# Mutating a minibinder against a cyclic nucleotide-binding protein

The target is a cyclic nucleotide-binding domain-containing protein from Bacteroidota.

Target sequence: MLLIEKVLMLKSSEIFRNIPEQELVELAGILEEIYLEPDFRIFSKGDIGKCMYFIFKGRVRIHDGHTELALLEEYDIVGELSVLDAEKRSASATTVDEAILLKLDQEPFYEIMMNSTEVLRGILNTICRRLRIMDDKSVGFQIPASESQPTLR

Starting binder sequence: NEFDSLTEGERRAAIRAFIKAIYFTARIIRRVIEGGDSPEARAELARLRARLNYLIEKLFLAIQ

Every structure and binding outcome here is computed rather than measured.

## Tyr23 to Phe

What happens when Tyr23, on the binder's first helix, loses its hydroxyl?

Prediction: This variant is expected to be a far stronger binder than the start and becomes the running best. Tyrosine lies against target Leu81 and Asp85. In a shifted pose, phenylalanine sits among target Leu81, Leu84, Phe109, Met113, Ile123 and Ile127. The ring probably enters this hydrophobic pocket more easily with no polar group to bury.

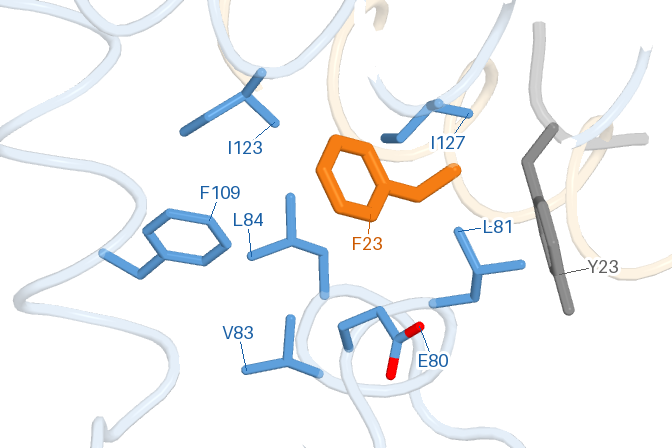
Tyr23 to Phe, with the old side chain gray, the new one orange, and target residues including Leu84, Ile123 and Ile127 blue. Throughout, dashed lines are the polar contacts of just the one model drawn; the text counts only contacts that most of the models share.

## Arg49 to Lys

Does it matter which basic residue occupies position 49 on the binder's second helix?

Prediction: The variant scores about level with the running best, so arginine stays. Lysine trades contact with target Phe141 for a salt bridge to target Asp135, apparently an even exchange.

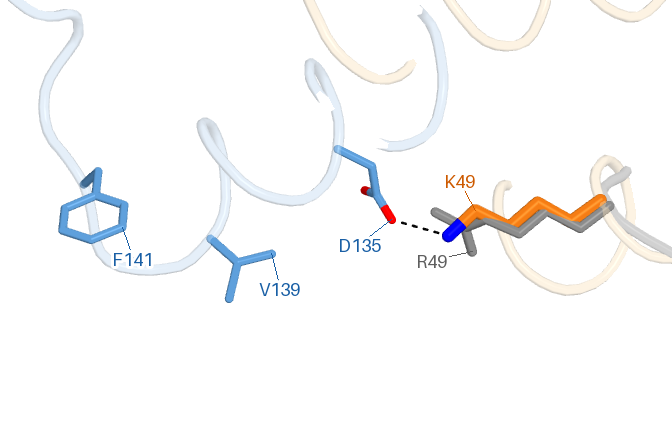
Arg49 to Lys, with target Asp135, Val139 and Phe141.

## Phe60 to Lys and Ile63 to Val

How does the binder respond to an added charge and a smaller side chain near its C-terminus?

Prediction: It scores far below the running best. Phe60 rests on target Leu120, Arg121, Leu124 and Pro144, while Ile63 only grazes the target. The variant cannot be placed reliably. A charge facing those leucines is plausibly costly, though the two mutations are not separated.

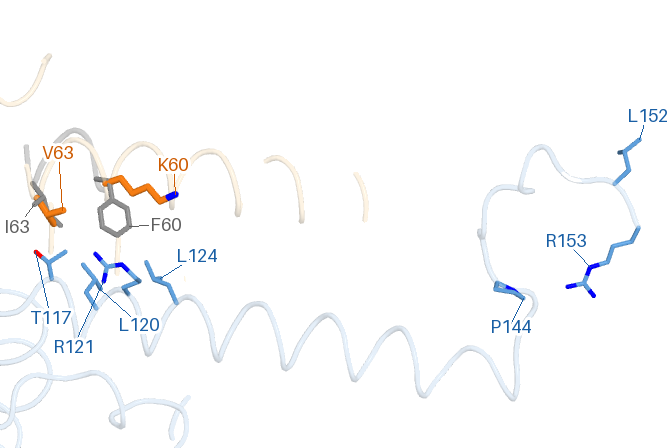
Phe60 to Lys and Ile63 to Val, with target Thr117, Leu120, Arg121 and Leu124.

## Asn53 to Gln

What does a longer amide do midway along the binder's second helix?

Prediction: Expected binding is about the same, and Asn53 remains. Asparagine brushes target Phe141 and Gln142, and glutamine brushes target Val139 and Phe141, so little seems at stake in this pose.

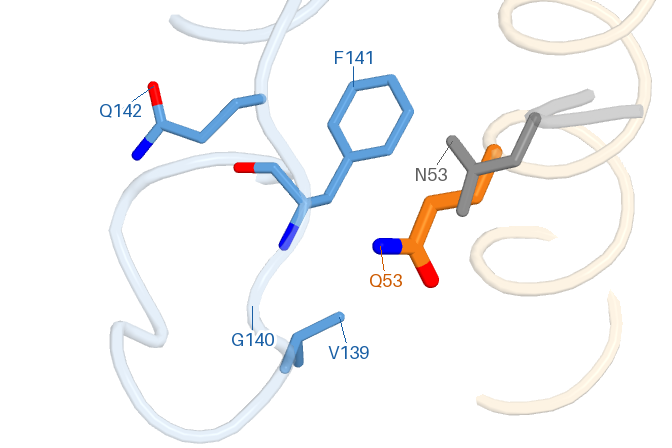
Asn53 to Gln, with target Val139, Phe141 and Gln142.

## Arg30 to Phe

What if an aromatic ring replaces this arginine on the binder's first helix?

Prediction: A weaker binder is expected, and the running best stands. Arginine touches target Leu81 and Met134; phenylalanine also reaches target Arg130 and Leu131. Meanwhile, binder Phe23 loses target Leu81 and Phe109, which may offset the local gain.

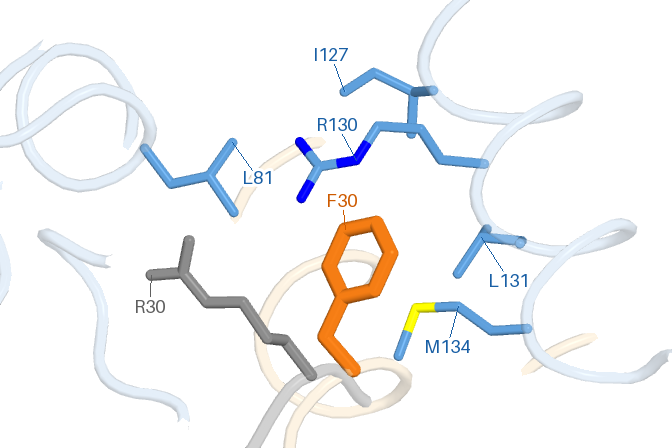
Arg30 to Phe, with target Leu81, Arg130, Leu131 and Met134.

## Ile29 to Tyr and Leu45 to Lys

What follows when each binder helix exchanges an aliphatic residue for a more polar one?

Prediction: The variant scores above the running best, and both mutations carry forward. The pose shifts. Tyr29 keeps isoleucine's contacts with target Leu131 and Phe141 and adds a hydrogen bond to target Asp135. Leu45 has no consistent partner, whereas Lys45 forms a salt bridge to that same aspartate. Pairing with this carboxylate probably helps, though neither mutation can be credited alone.

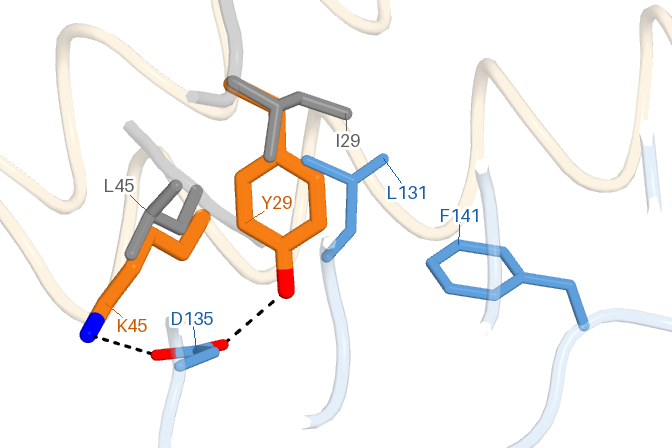
Ile29 to Tyr and Leu45 to Lys, with target Leu131, Asp135 and Phe141.

## Ala26 to Met and Leu59 to Ala

What if the binder gains bulk on its first helix and sheds some on its second?

Prediction: This pair scores far below the running best. Ala26 skims target Ile127 and Leu131, while Met26 presses against Ile127. Leu59 meets target Leu120, but Ala59 meets target Leu124 in a shifted pose. Binder Arg12 loses its salt bridge to target Glu111, and binder Ile19 leaves target Tyr110 and Leu120. The redistributed bulk may unseat the helices.

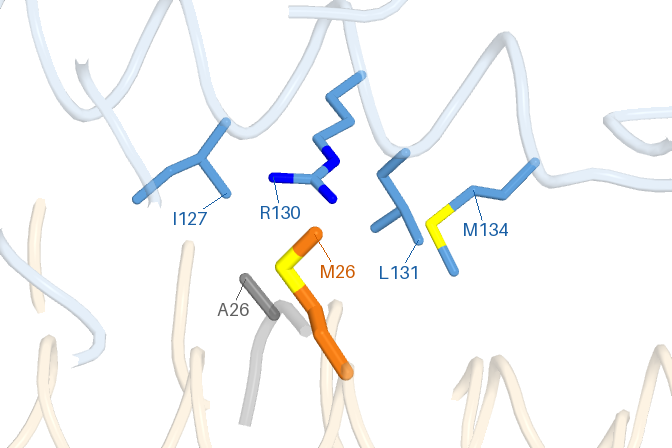
Ala26 to Met, with target Ile127 and Leu131.

## Arg16 to Val and Arg27 to Asn

How does the binder fare with two fewer positive charges on its first helix?

Prediction: It is expected to be a far weaker binder than the running best. Val16 keeps target Met114 but gives up target Tyr110 and a salt bridge to target Glu107. Arg27 forms salt bridges with target Asp85 and Glu87, while Asn27 holds only Asp85, through a hydrogen bond. Lost charge pairing and lost packing could both contribute.

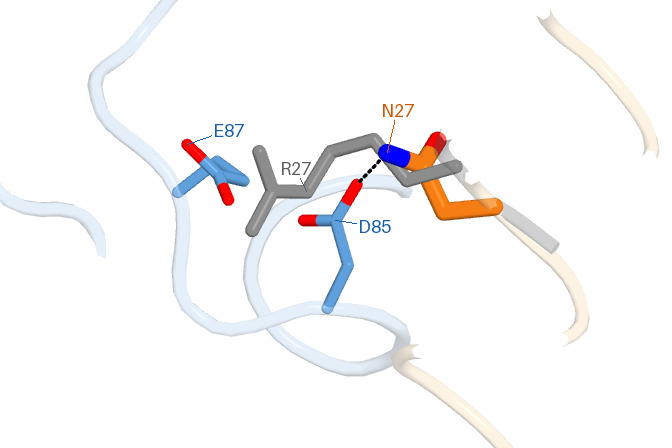
Arg27 to Asn, with target Asp85 and Glu87.

## Phe23 to Tyr and Arg27 to Lys

What comes of restoring the binder's hydroxyl at 23 while swapping basic residues at 27?

Prediction: The result scores far below the running best. Tyr23 leaves target Met113, Ile123, Leu124 and Ile127 and hydrogen bonds to the backbone of target Leu81 and Ser82. Lys27 keeps the salt bridge to target Glu87 but loses target Asp85. Both may matter, and the ring's withdrawal fits the first variant's preference for phenylalanine.

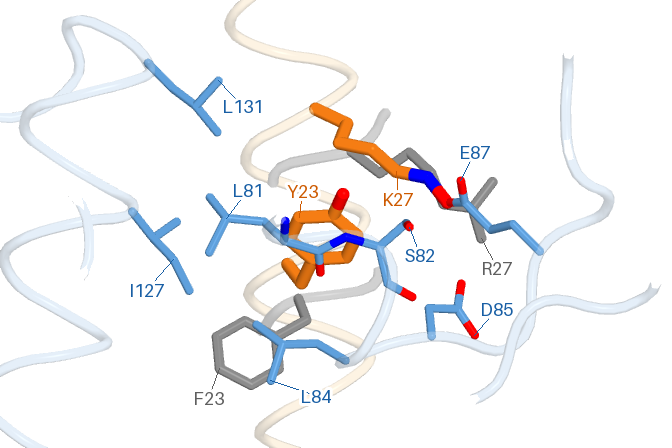
Phe23 to Tyr and Arg27 to Lys, with target Leu81, Ser82, Asp85 and Glu87.

## Arg30 to Tyr and Ile56 to Gln

What about a phenol on the binder's first helix together with an amide on its second?

Prediction: A far weaker binder than the running best is expected. Arg30 touches target Met134; Tyr30 adds target Leu81, Leu131 and Ala145. Ile56 lies against target Ile143, whereas Gln56 only grazes target Leu124 and Cys128. The pose shifts, and binder Arg27 and Arg31 lose their salt bridges to target Glu87, which may outweigh the ring's added contacts.

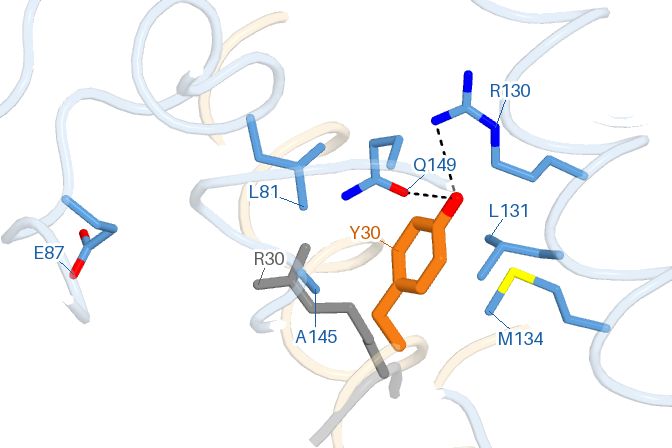
Arg30 to Tyr, with target Leu81, Leu131, Met134 and Ala145.

## Arg27 to Met

How does a long, uncharged side chain compare with arginine at binder position 27?

Prediction: Methionine scores below the running best. The salt bridges to target Asp85 and Glu87 give way to faint contact. This mutation comes alone, making it the clearest suggestion that the acidic patch favors a positive partner.

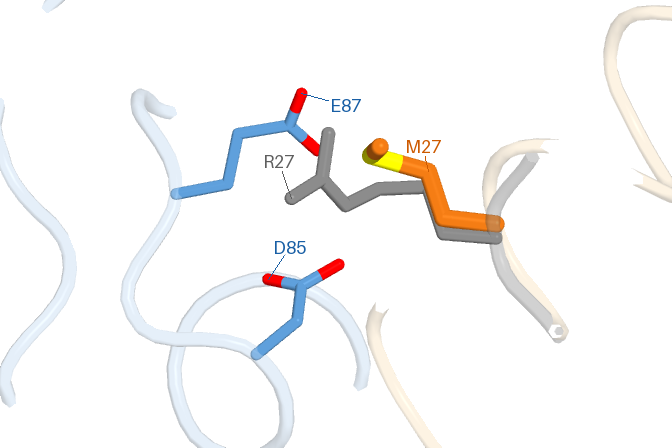
Arg27 to Met, with target Asp85 and Glu87.

## Arg16 to Tyr and Ile63 to Met

What happens with an aromatic ring at binder position 16 and an unbranched side chain at 63?

Prediction: The variant is expected to be a stronger binder and becomes the running best. Tyr16 gives up the salt bridge to target Glu107 but retains target Tyr110 and Met114. Ile63 scarcely reaches target Thr117 and Leu120, while Met63 settles against both and against Met114. Binder Ile15 and Ile19 also gain target Met114. Fuller burial of that methionine may explain the pair's advantage.

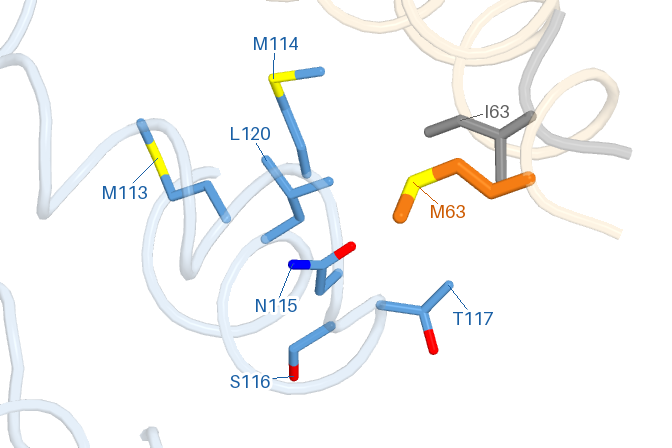
Ile63 to Met, with target Met114, Thr117 and Leu120.

## Ile33 to Pro and Arg49 to Thr

What do proline on the binder's first helix and threonine on its second bring?

Prediction: Together they score below the running best. Ile33 contacts target Met134 and Asp135; proline, which tends to disrupt helices, has no consistent partner. In a shifted pose, Thr49 meets target Ile133, Val139 and Phe141, replacing arginine's salt bridge to target Asp135 and its hold on target Leu152 and Arg153. Loosening around Asp135 is a plausible cause.

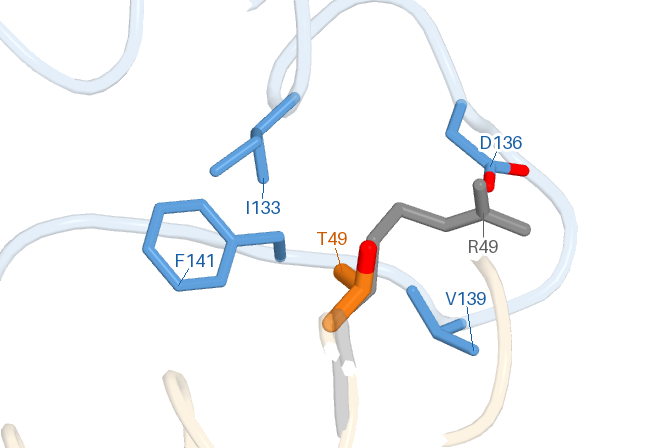
Arg49 to Thr, with the old binder laid onto the new pose, beside target Ile133, Val139 and Phe141.

## Arg12 to Leu and Asn53 to Thr

What if the binder carries a hydrophobic residue at 12 and a small hydroxyl side chain at 53?

Prediction: This variant scores far below the running best. Arg12 forms a salt bridge to target Glu111, hydrogen bonds to target Asn115 and leans on target Met114. Asn53 hydrogen bonds to the backbone of target Leu152. The variant has no dependable modelled placement, so blaming the loss of these links remains an inference.

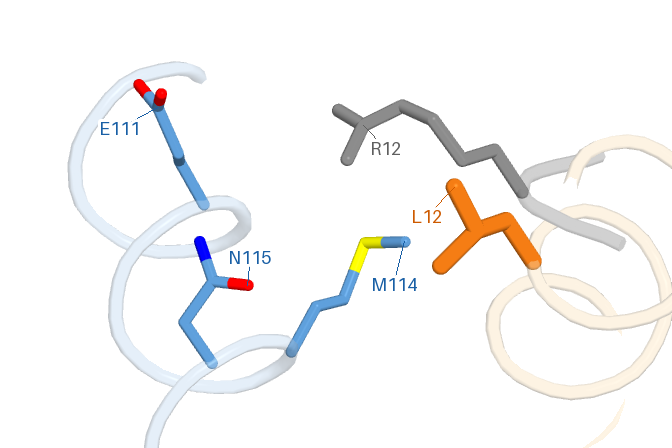
Arg12 to Leu, with target Glu111, Met114 and Asn115.

## Arg49 to Glu and Phe60 to Tyr

How does the binder's second helix take a charge reversal and an added hydroxyl?

Prediction: Against the running best, this is expected to be a far weaker binder. Glu49 meets target Gly140 and Phe141 instead of pairing with target Asp135. Tyr60 touches target Pro144, abandoning target Thr117, Leu120, Arg121 and Leu124. Charge repulsion and the cost of burying a hydroxyl are both possible reasons.

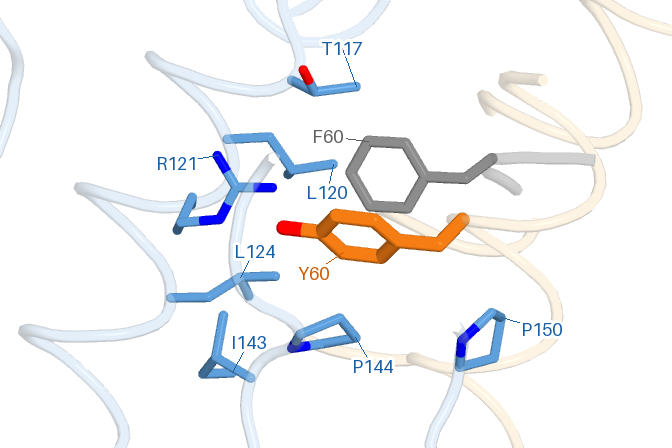
Phe60 to Tyr, with target Leu120, Leu124 and Pro144.

## Tyr29 to Thr and Met63 to Lys

What results from a smaller residue at binder position 29 and a charged one at 63?

Prediction: The variant scores below the running best. Thr29 keeps target Leu131 but loses target Leu152 and the hydrogen bond to target Asp135; binder Lys45 also loses its salt bridge there. Lys63 retains target Thr117 and Leu120 but exchanges packing against target Met114 for a backbone hydrogen bond. Either mutation could be responsible.

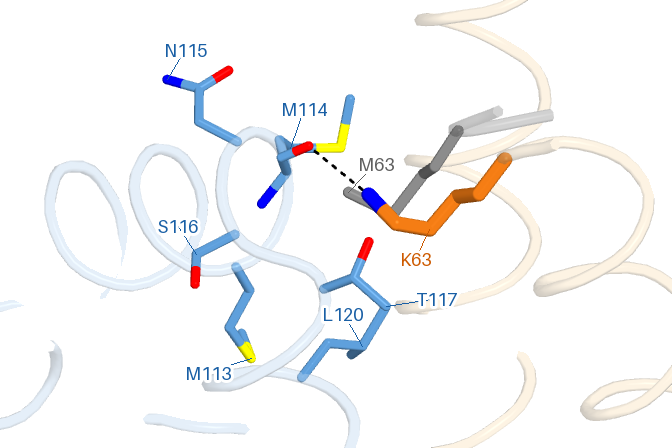
Met63 to Lys, with target Met114, Thr117 and Leu120.

## What this target wants from a binder

The overall best carries Tyr23 to Phe, Ile29 to Tyr, Leu45 to Lys, Arg16 to Tyr and Ile63 to Met. Its interface is confidently modelled, and it is expected to be a far stronger binder than the start.

Final sequence: NEFDSLTEGERRAAIYAFIKAIFFTARIYRRVIEGGDSPEARAEKARLRARLNYLIEKLFLAMQ

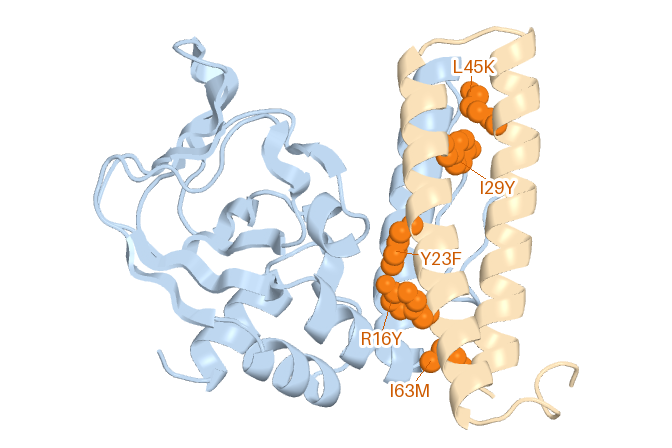
The final complex, with the target pale blue, the binder pale orange and side chains that differ from the start as orange spheres.

The predictions favor a hydrophobic center, with binder Phe23 among target Leu84, Met113, Ile123 and Leu124, and binder Phe60 against target Leu120 and Leu124. Nearby, binder Ile15, Tyr16, Ile19 and Met63 gather around target Met114.

Around this center they favor polar partners for the target's acids: binder Arg27 for Asp85 and Glu87, binder Arg12 for Glu111, and binder Tyr29, Lys45 and Arg49 for Asp135.

In these predictions, single binder mutations argue against tyrosine at 23, an uncharged methionine at 27 and phenylalanine at 30. Paired mutations argue, less certainly, against polar groups at 56 or 60, proline at 33, an acid at 49, and enlarging 26 while trimming 59.